# Fitting a minibinder to an EVE domain

This site on an EVE domain-containing protein from Hyphomicrobiales posed a mostly polar problem. Its helices and loops offered a few greasy side chains, scattered among charges, hydroxyls and amides that a binder would have to compensate for displacing their water.

The target sequence was: MKLYTFICKNKTNIWAGIGAGLWAVSDADPSIMKARRTRSYNIRPGNIGLIYCSDESSKSLTTPFIFVSAPDPEETEKDVWPEEWKMPFRIHPLGTPRKEWNAHEAAKALPFNTASQNTNVTSVFKAVGTAVFTPIEIGDEDWAMILDRLADKTSAGSK

The 92-residue starting minibinder was: SEEEAIAKALKLEIEEFLKQLKEDGDDDESQEDGNADALVEIASFYIEGMGLPLDVVLEVIATVAEKAPELYQELLSFVSSKIVKKHPELAQ

Here is the predicted structure of the unmutated complex.
């Protein structure tokens, strides 16, 4: 399975994306956007996503989702978030920021990575904004563990 | 030129990777193999996906390394070695 990770430092933006059924990426230098466009051509509906929420107090995986569409390399989303975001795509959220998994602990536990002894979130999960749309190849057991920890069958805003 | 723009993108991706390592506290030497393999994957995308010549990729890595702290100079030297081994046909 191809897993794609997305850095987000603002949980309010994660909740807004869940509510809109959308995600997107930051603007970047035109040369980076060209590389992102090339990487995005490999993304198809049914591919899986995960958010890495990184701030000074938390380095957590959250909000597993399914791609419903490929990223749109020509579009800017102006209405979902206070900022303008690039290359929007439709998502089916499988979880919310109410469930988090420490990213270093996930790196230790996930079968795709246990043989490597690597716990570095950046390298294990490809959690780098300029290299977004870089896939991670994981197995069914990895995805099952992610969903066991992070899935929430309740829609966003329930509780 | 287009090659120069693509080489710039590679430079920016490497620099951001190193910045993220520092922010996450993951730049320990015990993680060097995993960090190097991730950077090799980025470089391989630029060779195979973006059509950047191997010598240009190695030059970009060297340029980033010249201005980097010693820990990252060692990492990037290791990355360059791995790239050459991965592309032996191109490294003549």
């Amino acid at each position: 399975m191809k897993l794609y990770t997305f850095i987000c430092k603002n949980k309010t933006n994660i909740w807004a994306g869940i509510g809109a059924g959308l995600w997107a990426v930051s603007d970047a230098d035109p040369s980076i956007m060209k590389a992102r466009r090339t990487r995005s051509y490999n993304i198809r509906p049914g591919n899986i996503g995960l958010i890495y929420c990184s701030d000074e107090s938390s380095k957590s995986l959250t909000t597993p989702f399914i791609f419903v569409s490929a990223p749109d390399p020509e579009e800017t989303e102006k209405d979902v978030w206070p900022e303008e975001w690039k290359m929007p795509f439709r998502i089916h959220p499988l979880g919310t920021p109410r469930k988090e998994w420490n990213a270093h602990e996930a790196a230790k536990a996930l079968p795709f990575n246990t043989a490597s002894q690597n716990t570095n979130v950046t390298s294990v999960f490809k959690a780098v904004g300029t290299a977004v749309f870089t896939p991670i190849e994981i197995g069914d057991e990895d995805w099952a563990m992610i969903l066991d920890r992070l899935a929430d069958k309740t829609s966003a805003g329930s509780k | 030129s287009e090659e120069e723009a693509i080489a710039k993108a590679l430079k920016l991706e490497i620099e951001e990777f190193l910045k993220q390592l520092k922010e996450d506290g993951d730049d320990d030497e015990s993680q060097e193999d995993g960090n190097a393999d991730a950077l090799v994957e980025i470089a391989s995308f630029y060779i195979e996906g973006m059509g950047l010549p191997l010598d240009v990729v190695l030059e970009v890595i060297a340029t980033v390394a010249e201005k980097a702290p010693e820990l990252y100079q060692e990492l990037l030297s290791f990355v360059s070695s791995k790239i050459v081994k991965k592309h032996p046909e191109l490294a003549q």

All structures and effects on binding described here came from computation, not experiment. Each round mutated the running best, which stayed unchanged unless noted.

## The first helix and its following loop

In round 1, E2D + L21N probably bound far worse than the running best. Binder Glu2 had formed a salt bridge with target Lys34, and binder Leu21 had rested against target Asn120, but the variant could not be placed reliably. Shortening the acid or making the leucine polar could each have been responsible.

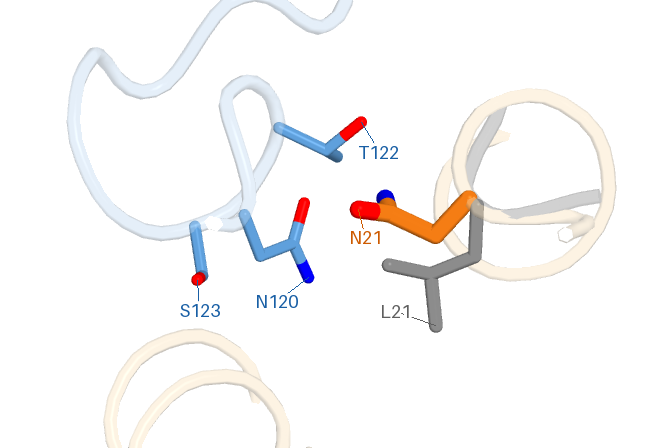
L21N overlaid on the earlier pose near target Asn120, Thr122 and Ser123, with the old side chain gray, the new one orange and target residues blue. Throughout, dashed lines are the polar contacts of just the one model drawn; only those that persist from model to model count as bonds in the text.

In round 2, the predicted outcome for F17L + L21R was a large loss. Binder Phe17 had covered target Thr122 and Ser123, whereas leucine met Val128 instead, and Arg21 only grazed target Asn120. The binder's second helix also lost contacts with Ser123, suggesting that the pair loosened packing across this patch.

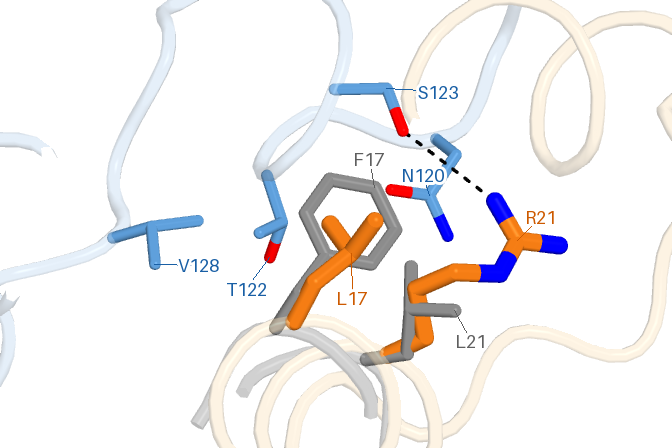
F17L + L21R near target Asn120, Thr122, Ser123 and Val128.

In round 3, D26S appeared inconsequential for predicted binding. In the binder's loop, Asp26 had hydrogen-bonded to target His104 and leaned on Asn120. Serine hardly reached Asn120, and binder Asn35 lost its hydrogen bond there too. These bonds may have been worth little more than bonds to water.

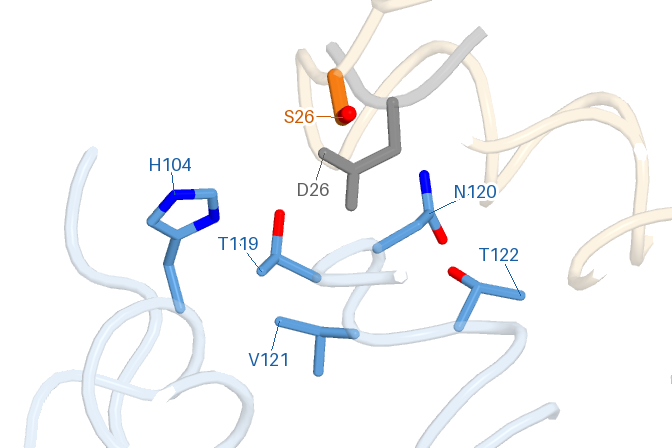
D26S near target His104, Thr119 and Asn120.

In round 4, computed affinity after A9T + G34A turned out much lower. Binder Thr9 kept alanine's packing on target Ser31 and Ile32 and added a hydrogen bond to Ser31, while Ala34, in the second helix, met target Asn118. However, binder Lys8 and Leu12 both lost target Asp29. Added bulk may have shifted the helices, at a cost that new hydrogen bonds did not repay.

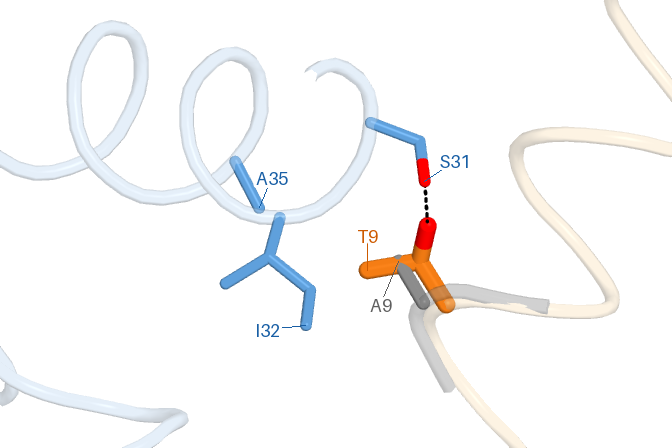
A9T near target Ser31, Ile32 and Ala35.

In round 5, E2G probably bound far worse than the running best, and no dependable pose emerged. Glycine removed the salt bridge to target Lys34 and is also a poor helix former. This lone mutation suggested that binder Glu2 mattered, consistent with round 1.

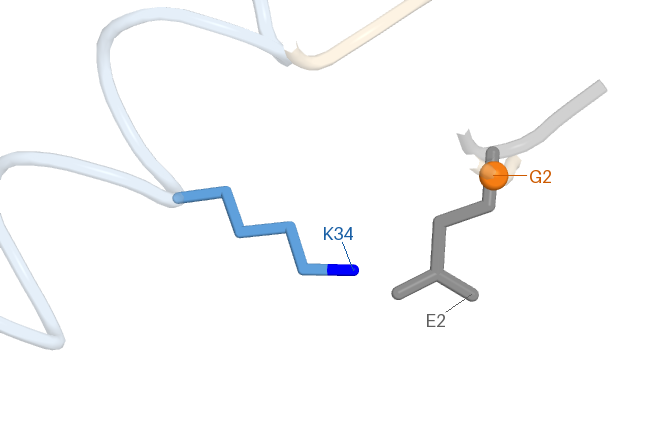
E2G overlaid on the earlier pose beside target Lys34.

In round 6, the modelled outcome for D24F + D26T was a heavy loss. Binder Asp24 had hydrogen-bonded to target Tyr52 and Thr122 and paired with Lys59, while binder Asp26 had engaged target His104. With both acids replaced, the complex could not be modelled with confidence, and neither mutation could be singled out.

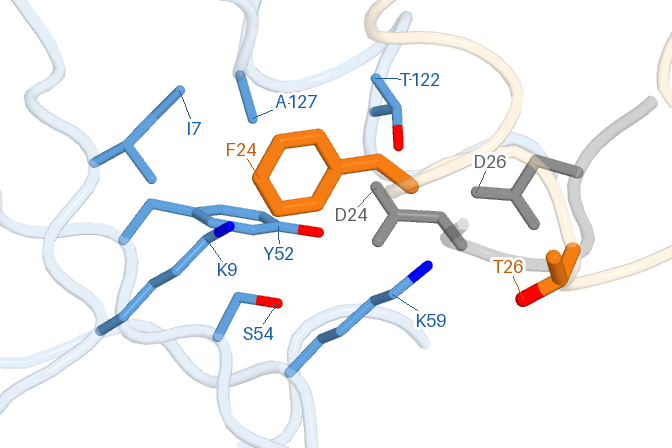
D24F + D26T near target Tyr52, Lys59 and Thr122.

## The two contact helices

In round 7, E13K + E41N appeared severely detrimental to predicted binding, leaving no trustworthy pose. Binder Glu13 and Glu41 had formed salt bridges with target Arg39 and Lys126, respectively. The pair removed both and may have put a positive charge beside the arginine.

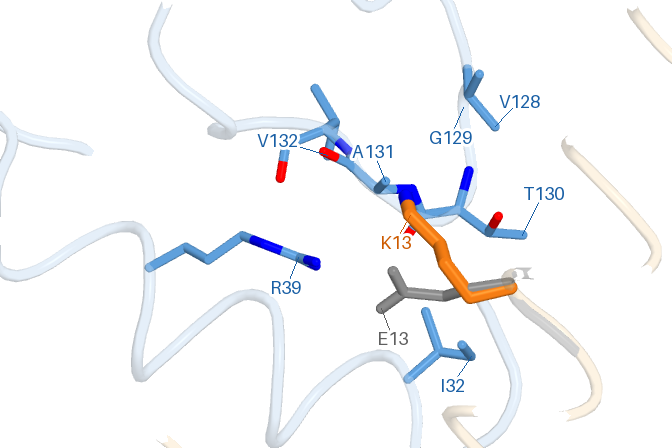
E13K overlaid on the earlier pose near target Ile32, Arg39, Thr130 and Ala131.

In round 8, predicted affinity following A9G turned out higher, and this became the running best. Glycine only brushed target Ser31 and Ile32, where alanine had packed, but binder Ile6 gained contact with target Lys34. Removing the methyl group may have let the first helix settle more favorably, an interpretation compatible with round 4.

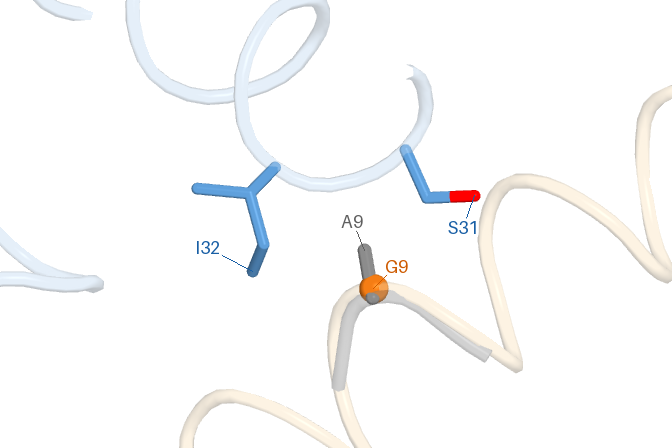
A9G beside target Ser31 and Ile32.

In round 9, E41D + Y72F probably bound about as well as the running best. The shorter Asp41 lost some packing but kept the salt bridge to target Lys126, suggesting that charge mattered more than length. Binder position 72, in the fourth helix, made no lasting target contact with either ring.

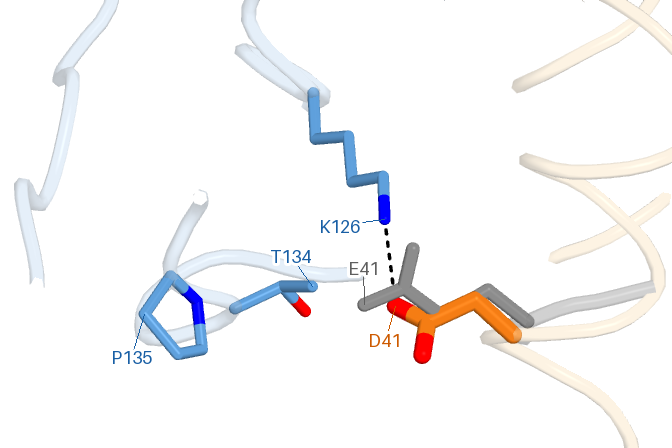
E41D near target Lys126, Thr134 and Pro135.

In round 10, the computed outcome for L21K + E89H was a loss. Binder Leu21 had by then been packing on target Thr122, whereas lysine merely skimmed Asn120, and binder Phe17 lost target Thr122 and Ser123. Binder loop position 89 had no stable target contact before or after, making the leucine's replacement the likelier cause.

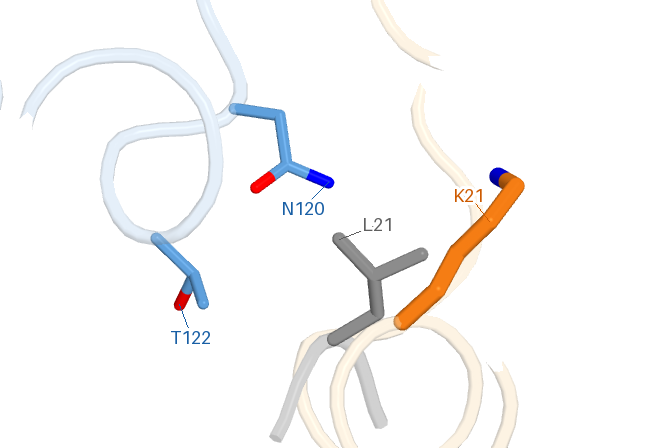
L21K near target Asn120 and Thr122.

In round 11, E16D appeared to leave predicted binding about the same. Binder Asp16 retained packing on target Val128 and Thr130 and added hydrogen bonds to the threonine's side chain and backbone. The extra bonds brought no evident benefit, perhaps because aspartate suits a helix less well than glutamate.

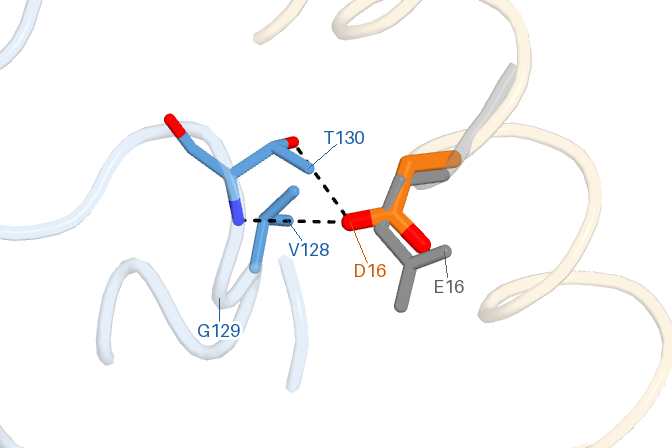
E16D beside target Val128, Gly129 and Thr130.

## The rim along the target's loop

In round 12, modelled affinity following D24F + G34N turned out higher, and both mutations joined A9G in the running best. Binder Phe24 gave up aspartate's hydrogen bond to target Thr122 but still packed on Lys59, whose long carbon chain can accommodate a ring. Where glycine had made little contact, binder Asn34 hydrogen-bonded to the backbone of target Ser116 and packed on Asn118.

Binder Asp26 and Gln31 also gained hydrogen bonds to target Thr119 and Gln117, respectively, although some contacts around Asn120 to Ser123 disappeared. D24F had fared badly in different company in round 6, so the credit belonged to the pair.

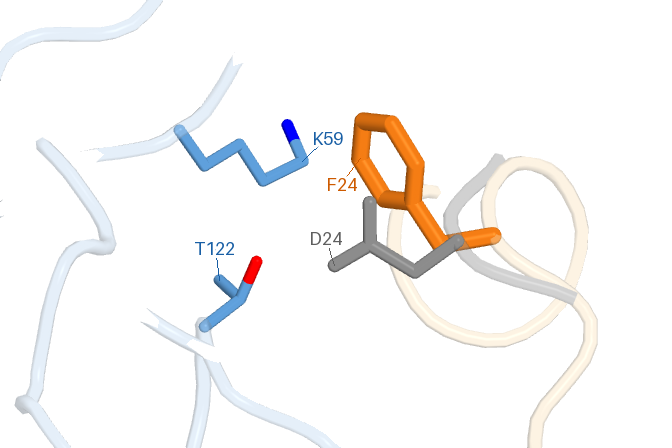
D24F near target Lys59 and Thr122, with the old binder overlaid on the new pose.

## Across both binding helices

In round 13, A5L + A38S probably bound much like the running best. Binder Ala5 had offered a backbone hydrogen bond to target Ser31, whereas leucine packed on Pro30, Ser31 and Lys34. Binder Ser38 added a hydrogen bond to target Ser123, but binder Asp26 lost its bond to target Thr119. The changes may have offset one another.

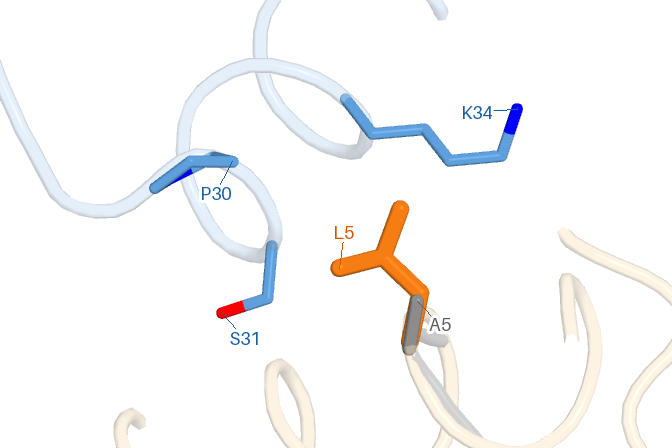
A5L near target Pro30, Ser31 and Lys34.

In round 14, the predicted outcome for I6W was a steep loss, with no reliable placement. Binder Ile6 had rested on target Lys34, and tryptophan was plausibly too bulky for this meeting of helices.

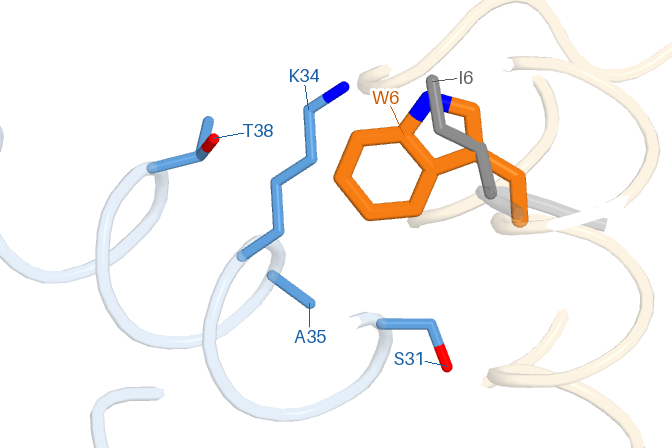
I6W near target Ser31, Lys34, Ala35 and Thr38.

In round 15, E16D + F24N appeared highly detrimental to computed binding, and the pose became uncertain. Binder Glu16 had packed on target Val128 and Thr130, and Phe24 on target Lys59. Since E16D alone had been neutral in an earlier design, suspicion fell on asparagine, which offered Lys59 neither a ring nor an opposite charge.

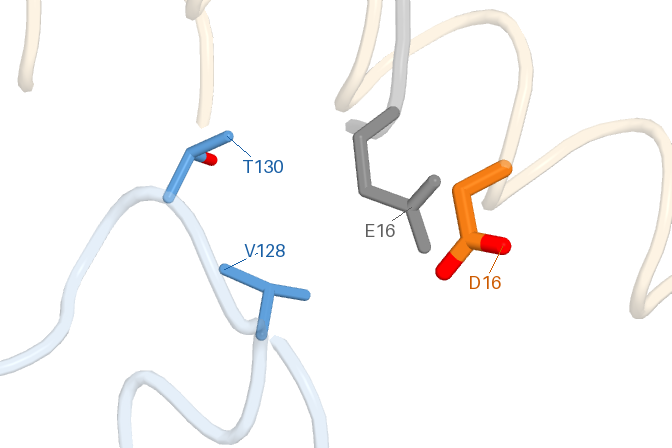
E16D beside target Val128 and Thr130.

In round 16, predicted affinity following A5L + N34G turned out far lower, with no convincing pose. Leucine had been tolerated near target Ser31 in round 13, albeit alongside A38S. The likelier problem was losing binder Asn34's hold on target Ser116 and Asn118. Glycine had served there alongside Asp24, so Phe24 may have depended on that hold.

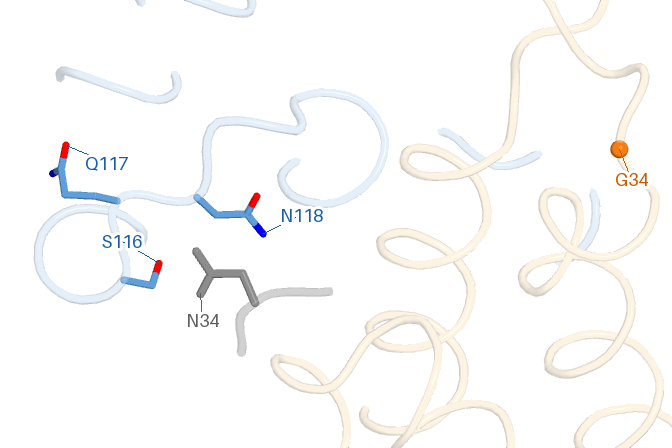
N34G overlaid on the earlier pose near target Ser116, Gln117 and Asn118.

In round 17, Q20W + Y46D probably bound far worse than the running best and yielded no credible complex. Binder Gln20 had packed on target Val128, while binder Tyr46 had only fringed target Ala35 and Arg39. Crowding by tryptophan or disruption of the second helix by aspartate was possible, but the contacts could not settle the cause.

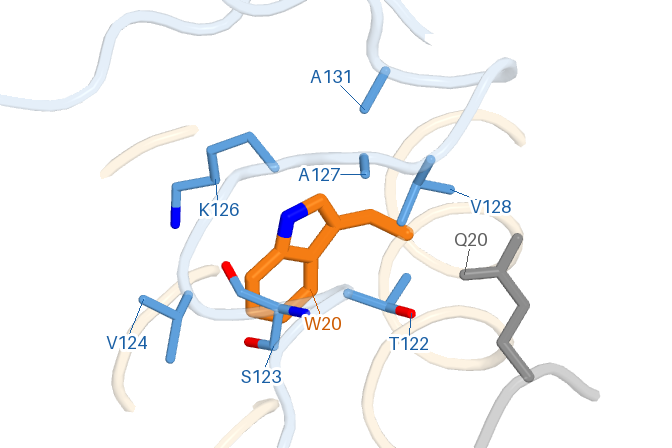
Q20W overlaid on the earlier pose near target Thr122, Ser123 and Val128.

## The whole interface

The best design carried A9G + D24F + G34N. It had a confidently modelled interface and was predicted to bind far better than the starting design.

Its sequence was: SEEEAIAKGLKLEIEEFLKQLKEFGDDDESQEDNNADALVEIASFYIEGMGLPLDVVLEVIATVAEKAPELYQELLSFVSSKIVKKHPELAQ

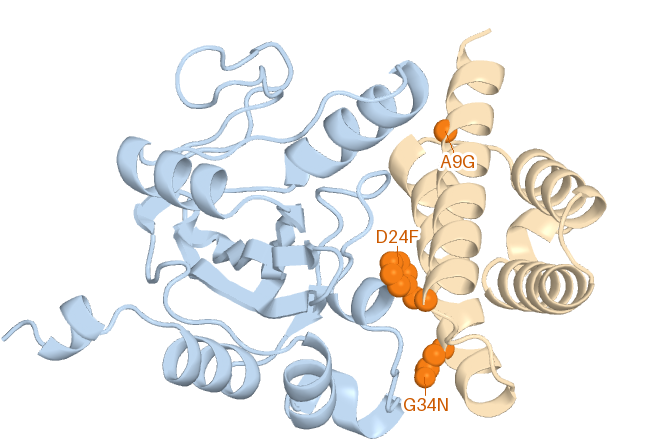
The final complex, with the target pale blue, the binder pale orange and side chains differing from the start shown as orange spheres.

The predictions favored binder acids facing the target's positive charges: Glu2 at Lys34, Glu13 at Arg39, and glutamate or aspartate at position 41 opposite Lys126. Only the first was removed on its own. Along the first helix, they favored glycine at position 9, a moderately sized hydrophobe at 6, and keeping the nonpolar Phe17 and Leu21. At the rim, they favored Phe24 against target Lys59 together with Asn34 reaching the backbone of target Ser116. Binder Phe45 and Met50 covered target Ala35 and Thr38 but went untested.

The changes to avoid, by these predictions, were stripping the paired acids, adding tryptophan at binder position 6, making position 21 polar or charged, and separating Phe24 from Asn34, though several of these lessons rested on combined mutations. Extra hydrogen bonds alone did not reliably improve predicted binding.